Tuning a minibinder against a bacterial peroxiredoxin

The target is a bacterial thioredoxin-dependent peroxiredoxin: MPAKGGSASGGKPKIGQKAPAINLPDQDGKNHKLSDYKGKNVLIYFYPKDDTPGCTKQACDIRDNLPKFKKLNAVVFGISKDSVDKHKKFADKYKLPFTLLSDEDLKVLKSYGVWVKKNMMGREYMGIVRTSFLINKDSKIVKIYNNVKPPLHADQVLSDLNIVL

The starting design is a minibinder of 63 residues in three helices: EDSYEVREALKIMLELLDKGDPEKAMELYIELKENTDLENWENAELFDSFKEIYEEFMERRKQ

Computed backbone of the complex, before any changes:
């Protein structure tokens, strides 16, 4: 057995592991603990920045498919480093009815291994790689979606939920 | 394709950040975004990436 599960020091979590802890405020300042969602499937999607074209397409795709997630007993959290106030403005602007969690201190982003060095045309910067984690009713990671491209992402996750359930 | 032209324009805007003119860079960003096909995922993602860089630049500038 390699490594230890759940450690922030080692890198990205793996399928089969208990999902790293989350305790973050949403766009209304209400805290959400991942442990409170035991008994439900949870989609966590990490995205770079509120109110940008790609991140907006992703959020709207989730919004438009939210009834299907609810029918499958699944809750969705979108997570970025944006503040509670920025999340509120983003959710109000695009009528996002699901939870956006603010990770300004980067703790959750780092524990999920999604805060990485990125490169744009030779310019290196730290940012969030667009990644999703599907977590089952026992708080275990059952699927990881790397380098997500929002077109069809919600459909892919919904398909996977139907198989896992 | 369209992403090539978007990448070239964004390169100019990144250079404006390097020259210390983030206000002009953001002005051009807004104009370019209004004139770009955002249904093309590659275009949309490039705008996201620039915004990440811009926000980090503005954060460092406050220090």

The site on the target includes a loop that runs into a helix at Thr52, Pro53, Gly54 and Cys55, with Arg130, Pro150 and Pro151 nearby. Alongside, a stretch from Lys118 to Ile128 presents the hydrophobic side chains of Met120, Met121 and Tyr125. The binder lays its third helix across both regions, while its first helix meets the target's two methionines.

All structures and binding outcomes here are computed predictions, with nothing measured. Each mutant carries changes to the binder and is compared with the baseline, the best design so far.

1. With p.Trp41Leu and p.Glu52Trp, the mutant is expected to be a weaker binder than the start. The binder's Trp41 rests against target Gly54, Arg130, Lys149, Pro150 and Pro151, whereas leucine reaches only Pro151. At position 52, tryptophan spreads over more surface, but gives up a salt bridge to target Lys118 and trades a backbone hydrogen bond with Ile128 for one with Met126. Either change could be responsible, and neither is kept.

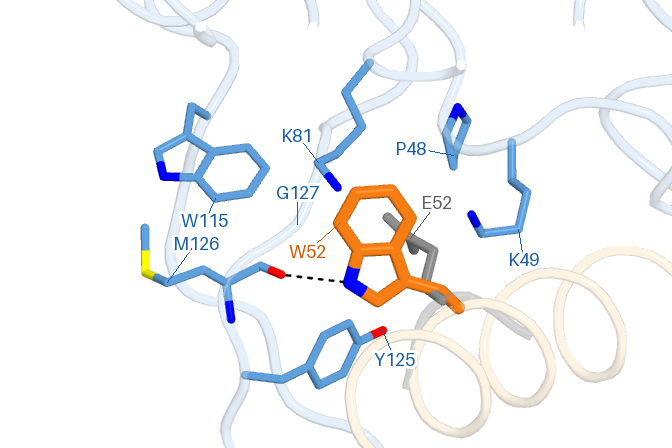
The p.Glu52Trp mutation, with the old side chain in gray, the new one in orange and target residues including Pro48, Tyr125 and Met126 in blue. Each close-up shows one of several predicted models, with close polar atoms joined by dashes; the discussion ignores those that don't recur across predictions.

2. The pair p.Glu45Gln and p.Phe50Met is expected to give a much weaker binder. In the baseline, Glu45 only grazes target Arg130, and Phe50 leans on target Met120. Losing a negative charge or a rigid ring might matter, but the mutant cannot be placed reliably on the target, so there are no new contacts to interpret.

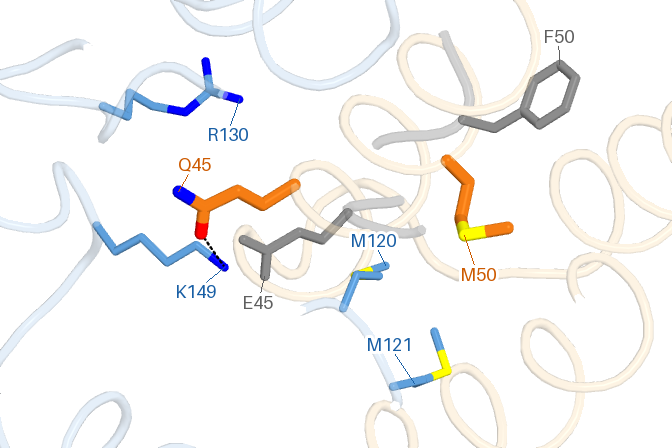
The p.Phe50Met and p.Glu45Gln mutations with target Met120, Met121, Arg130 and Lys149.

3. A much weaker binder is also expected from p.Ser49Trp with p.Glu56Ser. The binder's small Ser49 sits against target Met120 and hydrogen bonds to Tyr125, while its Glu56 makes only marginal contact. Tryptophan may be too bulky for the space, though this is a guess because the modeled complex is again unreliable.

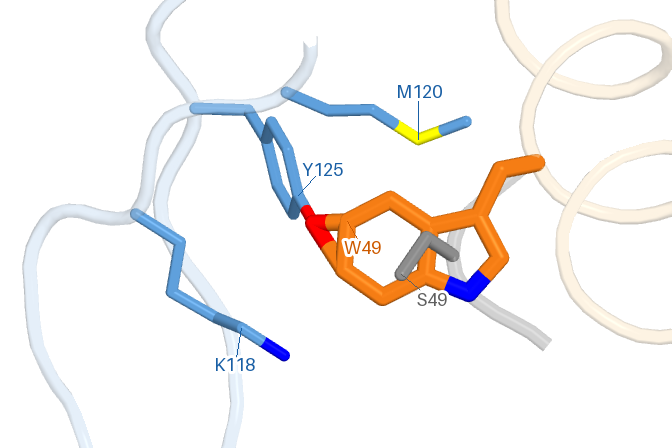
The p.Ser49Trp mutation beside target Lys118, Met120 and Tyr125.

4. Combining p.Ser3Thr and p.Ile53Val leaves predicted binding about the same. Position 3 has no lasting contact with the target. Valine, one carbon smaller than isoleucine, still reaches target Met120, Arg123 and Tyr125, suggesting that the extra carbon is dispensable. The starting design remains the baseline.

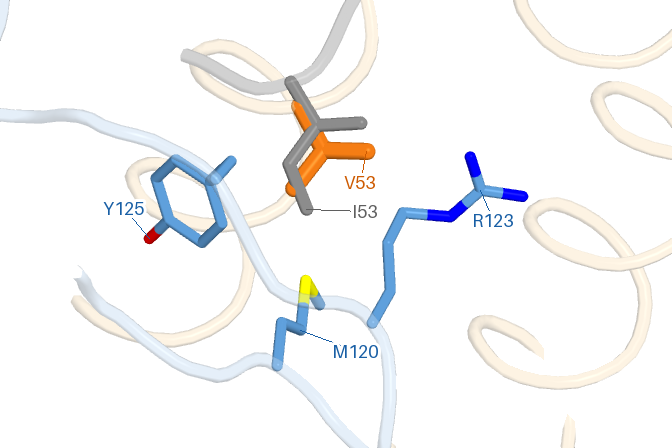
The p.Ile53Val mutation with target Met120, Arg123 and Tyr125.

5. The mutant carrying p.Lys51Met and p.Ile53Val is expected to be a stronger binder. The binder's Lys51 touches target Thr52, and methionine adds contact with target Lys49. An uncharged, flexible chain plausibly lies beside that lysine more comfortably than another positive charge does. Val53 keeps its partners, and its neutral showing in mutant 4 points toward the methionine, although that mutation is not tested alone. Both enter the baseline.

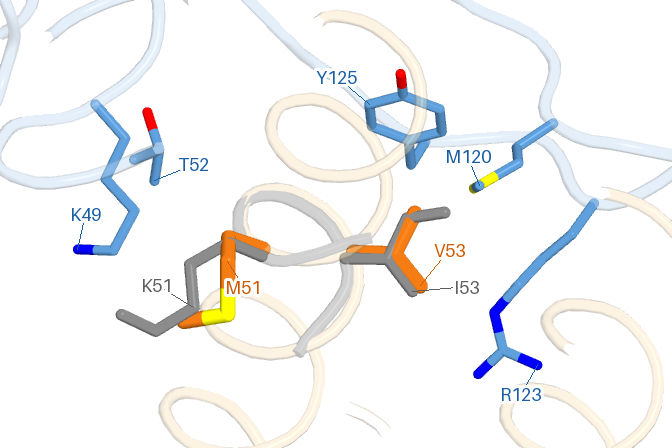
The p.Ile53Val and p.Lys51Met mutations with target Lys49, Thr52, Met120, Arg123 and Tyr125.

6. Little change in binding is expected from p.Phe50Tyr and p.Val53Met. Tyrosine keeps the ring contact with target Met120, and methionine meets the same residues as valine. The binder's Leu10, Leu14 and Ser49 lose touch with Met120, so the larger side chains seem to rearrange this patch without improving it. The baseline stands.

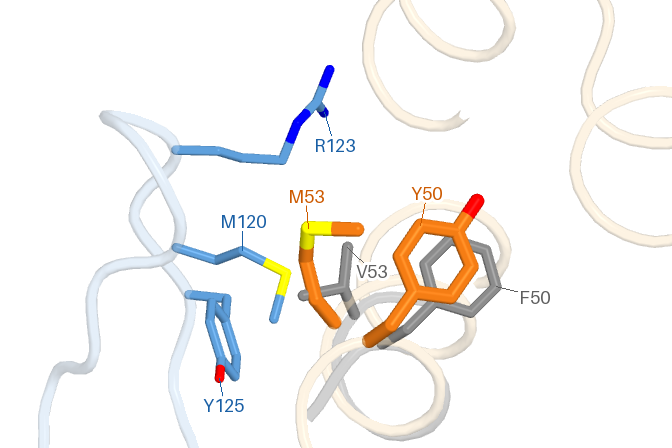
The p.Val53Met and p.Phe50Tyr mutations near target Met120, Arg123 and Tyr125.

7. Together, p.Ala44Gly and p.Glu59Gln are expected to make a much weaker binder. The methyl group of the binder's Ala44 rests on target Pro53, which glycine hardly reaches, and glycine also tends to destabilize helices. At position 59, neutral glutamine loses the salt bridge to target Lys81. Both losses could contribute.

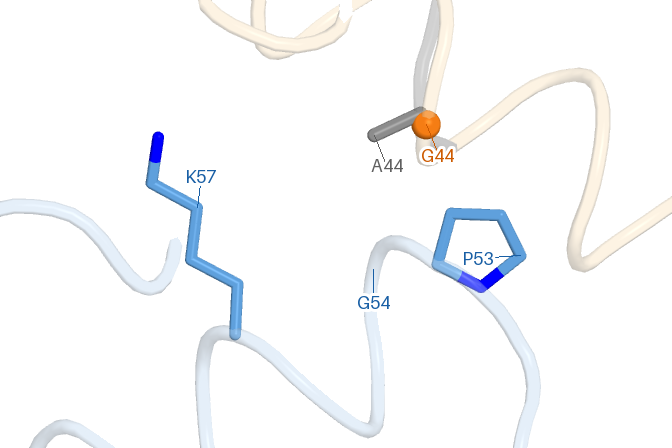
The p.Ala44Gly mutation with target Pro53, Gly54 and Lys57.

8. With p.Val53Ala and p.Glu55Asp, the design is expected to bind about as well as the baseline. Alanine retains target Tyr125 but lets go of Met120 and Arg123, while the binder's Leu17 picks up Arg123, perhaps compensating. Aspartate preserves the salt bridge to target Lys49 and also nestles against it. The pair is set aside.

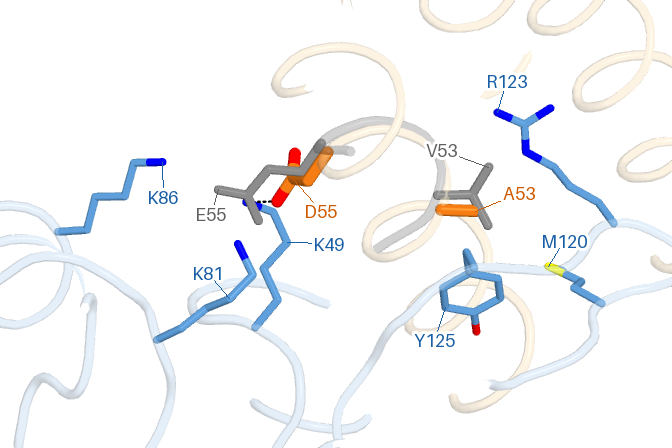
The p.Val53Ala and p.Glu55Asp mutations with target residues including Lys49, Met120, Arg123 and Tyr125.

9. Predicted binding holds steady after p.Leu28Gln and p.Glu39Asp. Neither side chain at position 28 engages the target consistently. In the binder's loop, Asp39 pairs with target Lys57 as glutamate does, so either length of acid appears to serve. The baseline is unchanged.

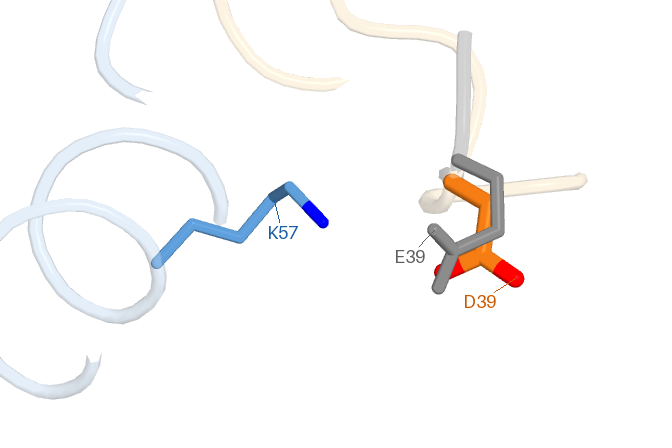
The p.Glu39Asp mutation beside target Lys57.

10. The mutant with p.Asp48Glu and p.Glu52Gln is expected to be a much weaker binder. The binder's Asp48 hydrogen bonds to target Thr52 and the backbone of Gly54 and Cys55, and forms a salt bridge with Arg130. A carboxylate suits the start of a helix, where backbone NH groups lack partners. The longer glutamate keeps the backbone bonds and the bridge but loses Thr52, and the binder's Ala44 slips off target Pro53. Meanwhile, Gln52 loses target Lys118 and Gly127, so this mutant cannot separate the two effects.

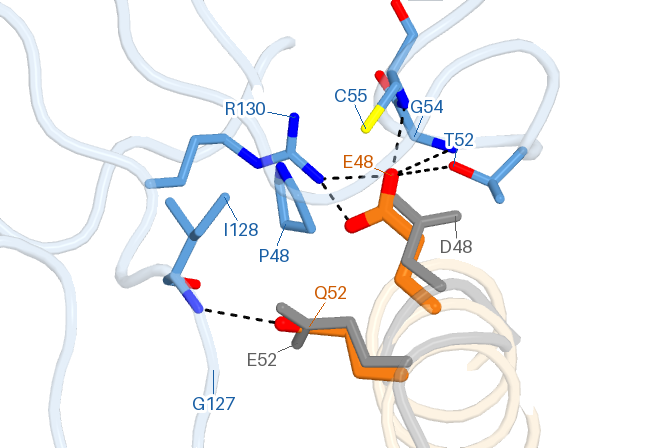
The p.Asp48Glu and p.Glu52Gln mutations with target residues including Thr52, Gly54, Cys55, Ile128 and Arg130.

11. A weaker binder is expected from p.Glu56Lys with p.Phe57Met. In the current baseline, Glu56 lies against target Tyr125 and hydrogen bonds to the backbone of Met126. Lysine, whose side chain cannot accept a hydrogen bond, keeps neither interaction. That seems the likelier cause, since the binder's Phe57 has only a glancing contact with target Arg123 to lose.

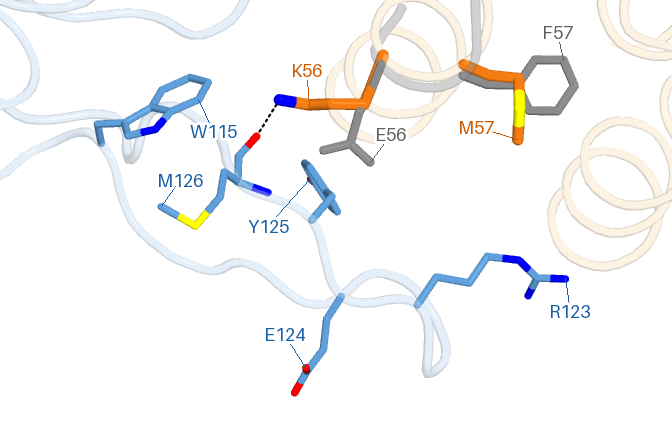
The p.Glu56Lys and p.Phe57Met mutations with target residues including Arg123, Tyr125 and Met126.

12. The combination of p.Leu14Ile, p.Glu52Met and p.Glu56Ala is expected to be a weaker binder. Ile14 holds both target methionines and adds Arg123. However, Met52 forfeits the salt bridge to target Lys118 and the bond to the Ile128 backbone, while Ala56 loses the bond to the target's Met126 backbone. Hydrophobic side chains appear to be poor substitutes for these polar links.

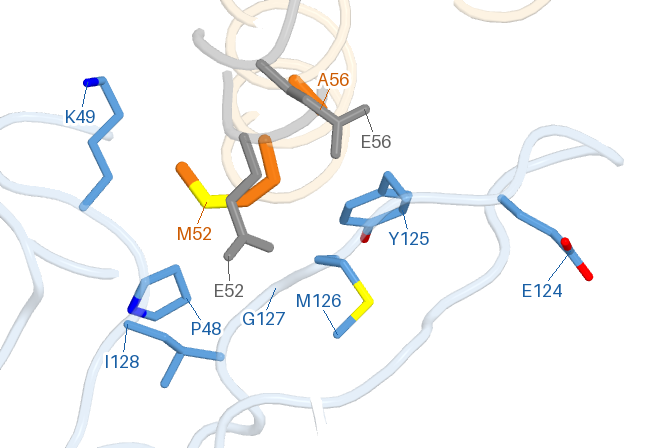
The p.Glu52Met and p.Glu56Ala mutations with target residues including Pro48, Tyr125, Met126 and Ile128.

13. Introducing p.Phe47Leu, p.Glu52Gln and p.Glu55Asp is expected to give a stronger binder. Leucine takes over the contact with target Pro53, and Asp55 rests against target Lys49 while keeping its salt bridge. Gln52 loses the bridge to target Lys118 but retains Pro48, Tyr125, Gly127 and the Ile128 backbone bond. No single mutation can take the credit, but glutamine is evidently tolerated here, which casts suspicion on p.Asp48Glu in mutant 10. All three are carried forward.

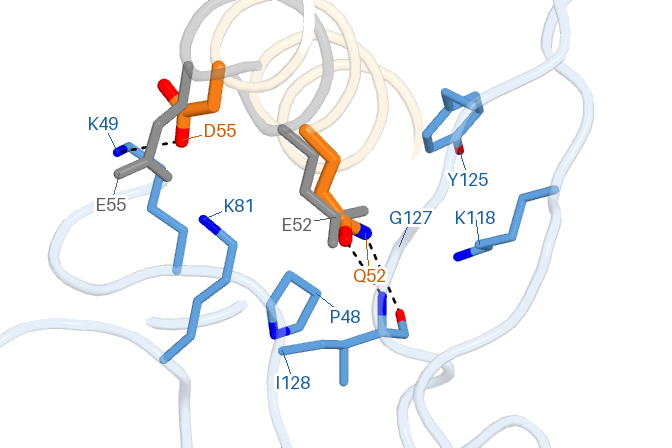
The p.Glu52Gln and p.Glu55Asp mutations with target residues including Lys49, Lys118, Tyr125 and Ile128.

14. With p.Glu39Asp and p.Ser49Asp added, the design is expected to be a stronger binder again. Ser49 only skims target Met120 and Tyr125 in this baseline, whereas aspartate forms a salt bridge with target Lys118, the partner that position 52 has released. Asp39 keeps its bridge to target Lys57, while the binder's Glu45 loses one to target Arg130. Given the neutral mutant 9, the new Lys118 pairing is the likelier source of the gain, though it is not isolated. This mutant becomes the baseline.

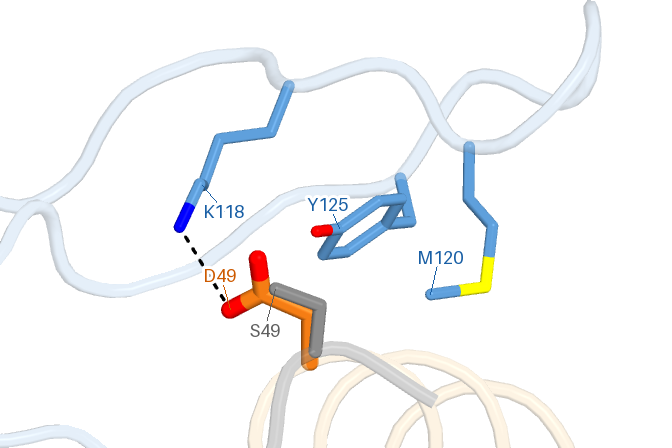
The p.Ser49Asp mutation beside target Lys118, Met120 and Tyr125.

15. The trio p.Arg7Lys, p.Gln52Arg and p.Val53Ile is expected to yield a much weaker binder. Binder positions 7 and 53 keep their partners. Arg52, however, brings a positive charge close to target Lys81, leaves Pro48 and moves its backbone hydrogen bond from Ile128 to Met126. Repulsion and the displaced bond, also seen with tryptophan in mutant 1, are plausible causes.

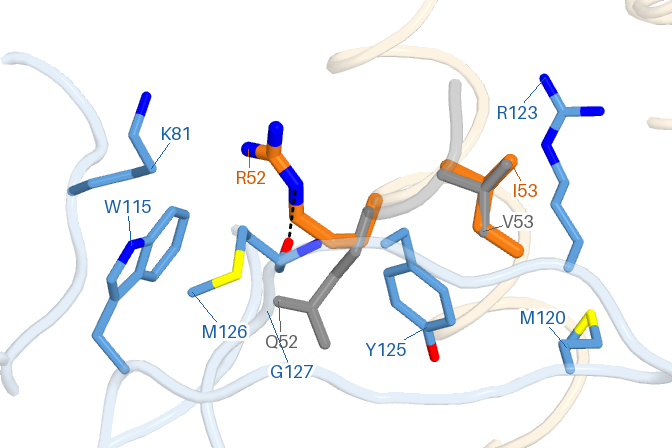
The p.Gln52Arg and p.Val53Ile mutations with target residues including Lys81, Met120, Tyr125 and Met126.

16. No real shift in binding is expected from p.Lys11Arg, p.Leu38Thr and p.Phe57Tyr. Arg11 stays on target Met121, and Tyr57 remains at the fringe of target Arg123. Thr38 keeps target Pro53 and adds a backbone hydrogen bond with Lys57, without evident benefit. None is retained.

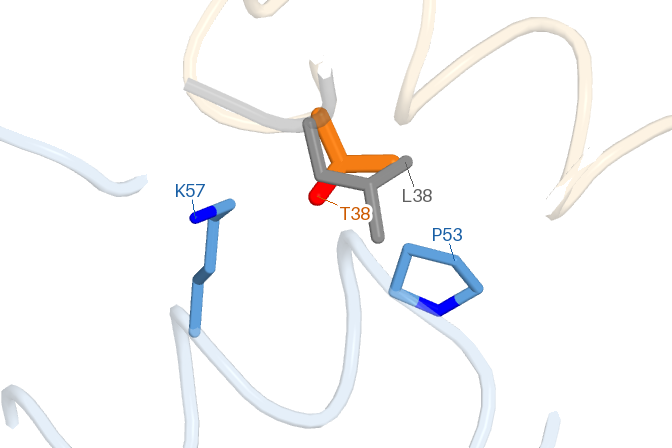
The p.Leu38Thr mutation with target Pro53 and Lys57.

17. The mutant bearing p.Lys11Leu, p.Tyr29Leu and p.Trp41Ile is expected to be a much weaker binder. Leu11 still meets target Met121, and position 29 loses only faint contacts, although it might also support the binder's fold. Ile41 keeps target Pro150 and Pro151 and gains Lys57, but no longer covers Gly54, Arg130 or Lys149. As in mutant 1, a smaller aliphatic side chain seems unable to replace the broad tryptophan ring.

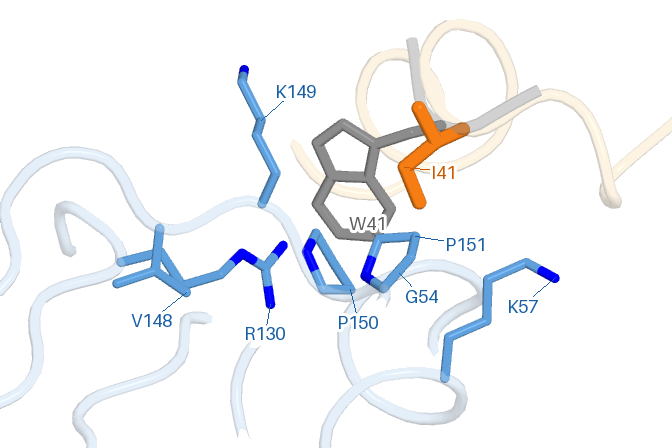
The p.Trp41Ile mutation with target residues including Gly54, Arg130, Lys149, Pro150 and Pro151.

The best design overall is mutant 14, which is expected to be a much stronger binder than the start and has a confidently modeled interface. It carries p.Glu39Asp, p.Phe47Leu, p.Ser49Asp, p.Lys51Met, p.Glu52Gln, p.Ile53Val and p.Glu55Asp.

Its sequence is: EDSYEVREALKIMLELLDKGDPEKAMELYIELKENTDLDNWENAELLDDFMQVYDEFMERRKQ

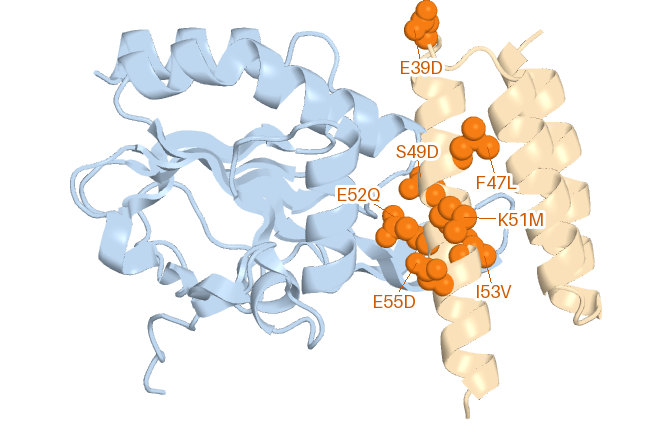
The whole final complex, with the target in pale blue, the binder in pale orange and the side chains that differ from the start as orange spheres.

Against this target, the predictions favor an interface built around the binder's third helix. Because the mutations come in groups, the preference at each position is an inference. The core appears to need a broad tryptophan at 41, alanine at 44 against target Pro53, and a short aspartate at 48 bonding to the start of the target helix. Position 52 is best served by glutamine or glutamate, either of which reaches the backbone of target Ile128, and position 56 by glutamate, which reaches that of Met126.

Around this core, the predictions favor acids at binder positions 39, 49 and 55, facing target Lys57, Lys118 and Lys49 respectively, along with hydrophobic leucine at 47 and methionine at 51. The patch around target Met120 and Tyr125 is more forgiving, accepting phenylalanine or tyrosine at binder position 50 and several sizes of hydrophobic side chain at 53. The changes to avoid are those that accompany weaker predicted binding: a smaller side chain at 41, glycine at 44, a longer acid at 48, great bulk at 49, and positive or hydrophobic replacements at 52 and 56.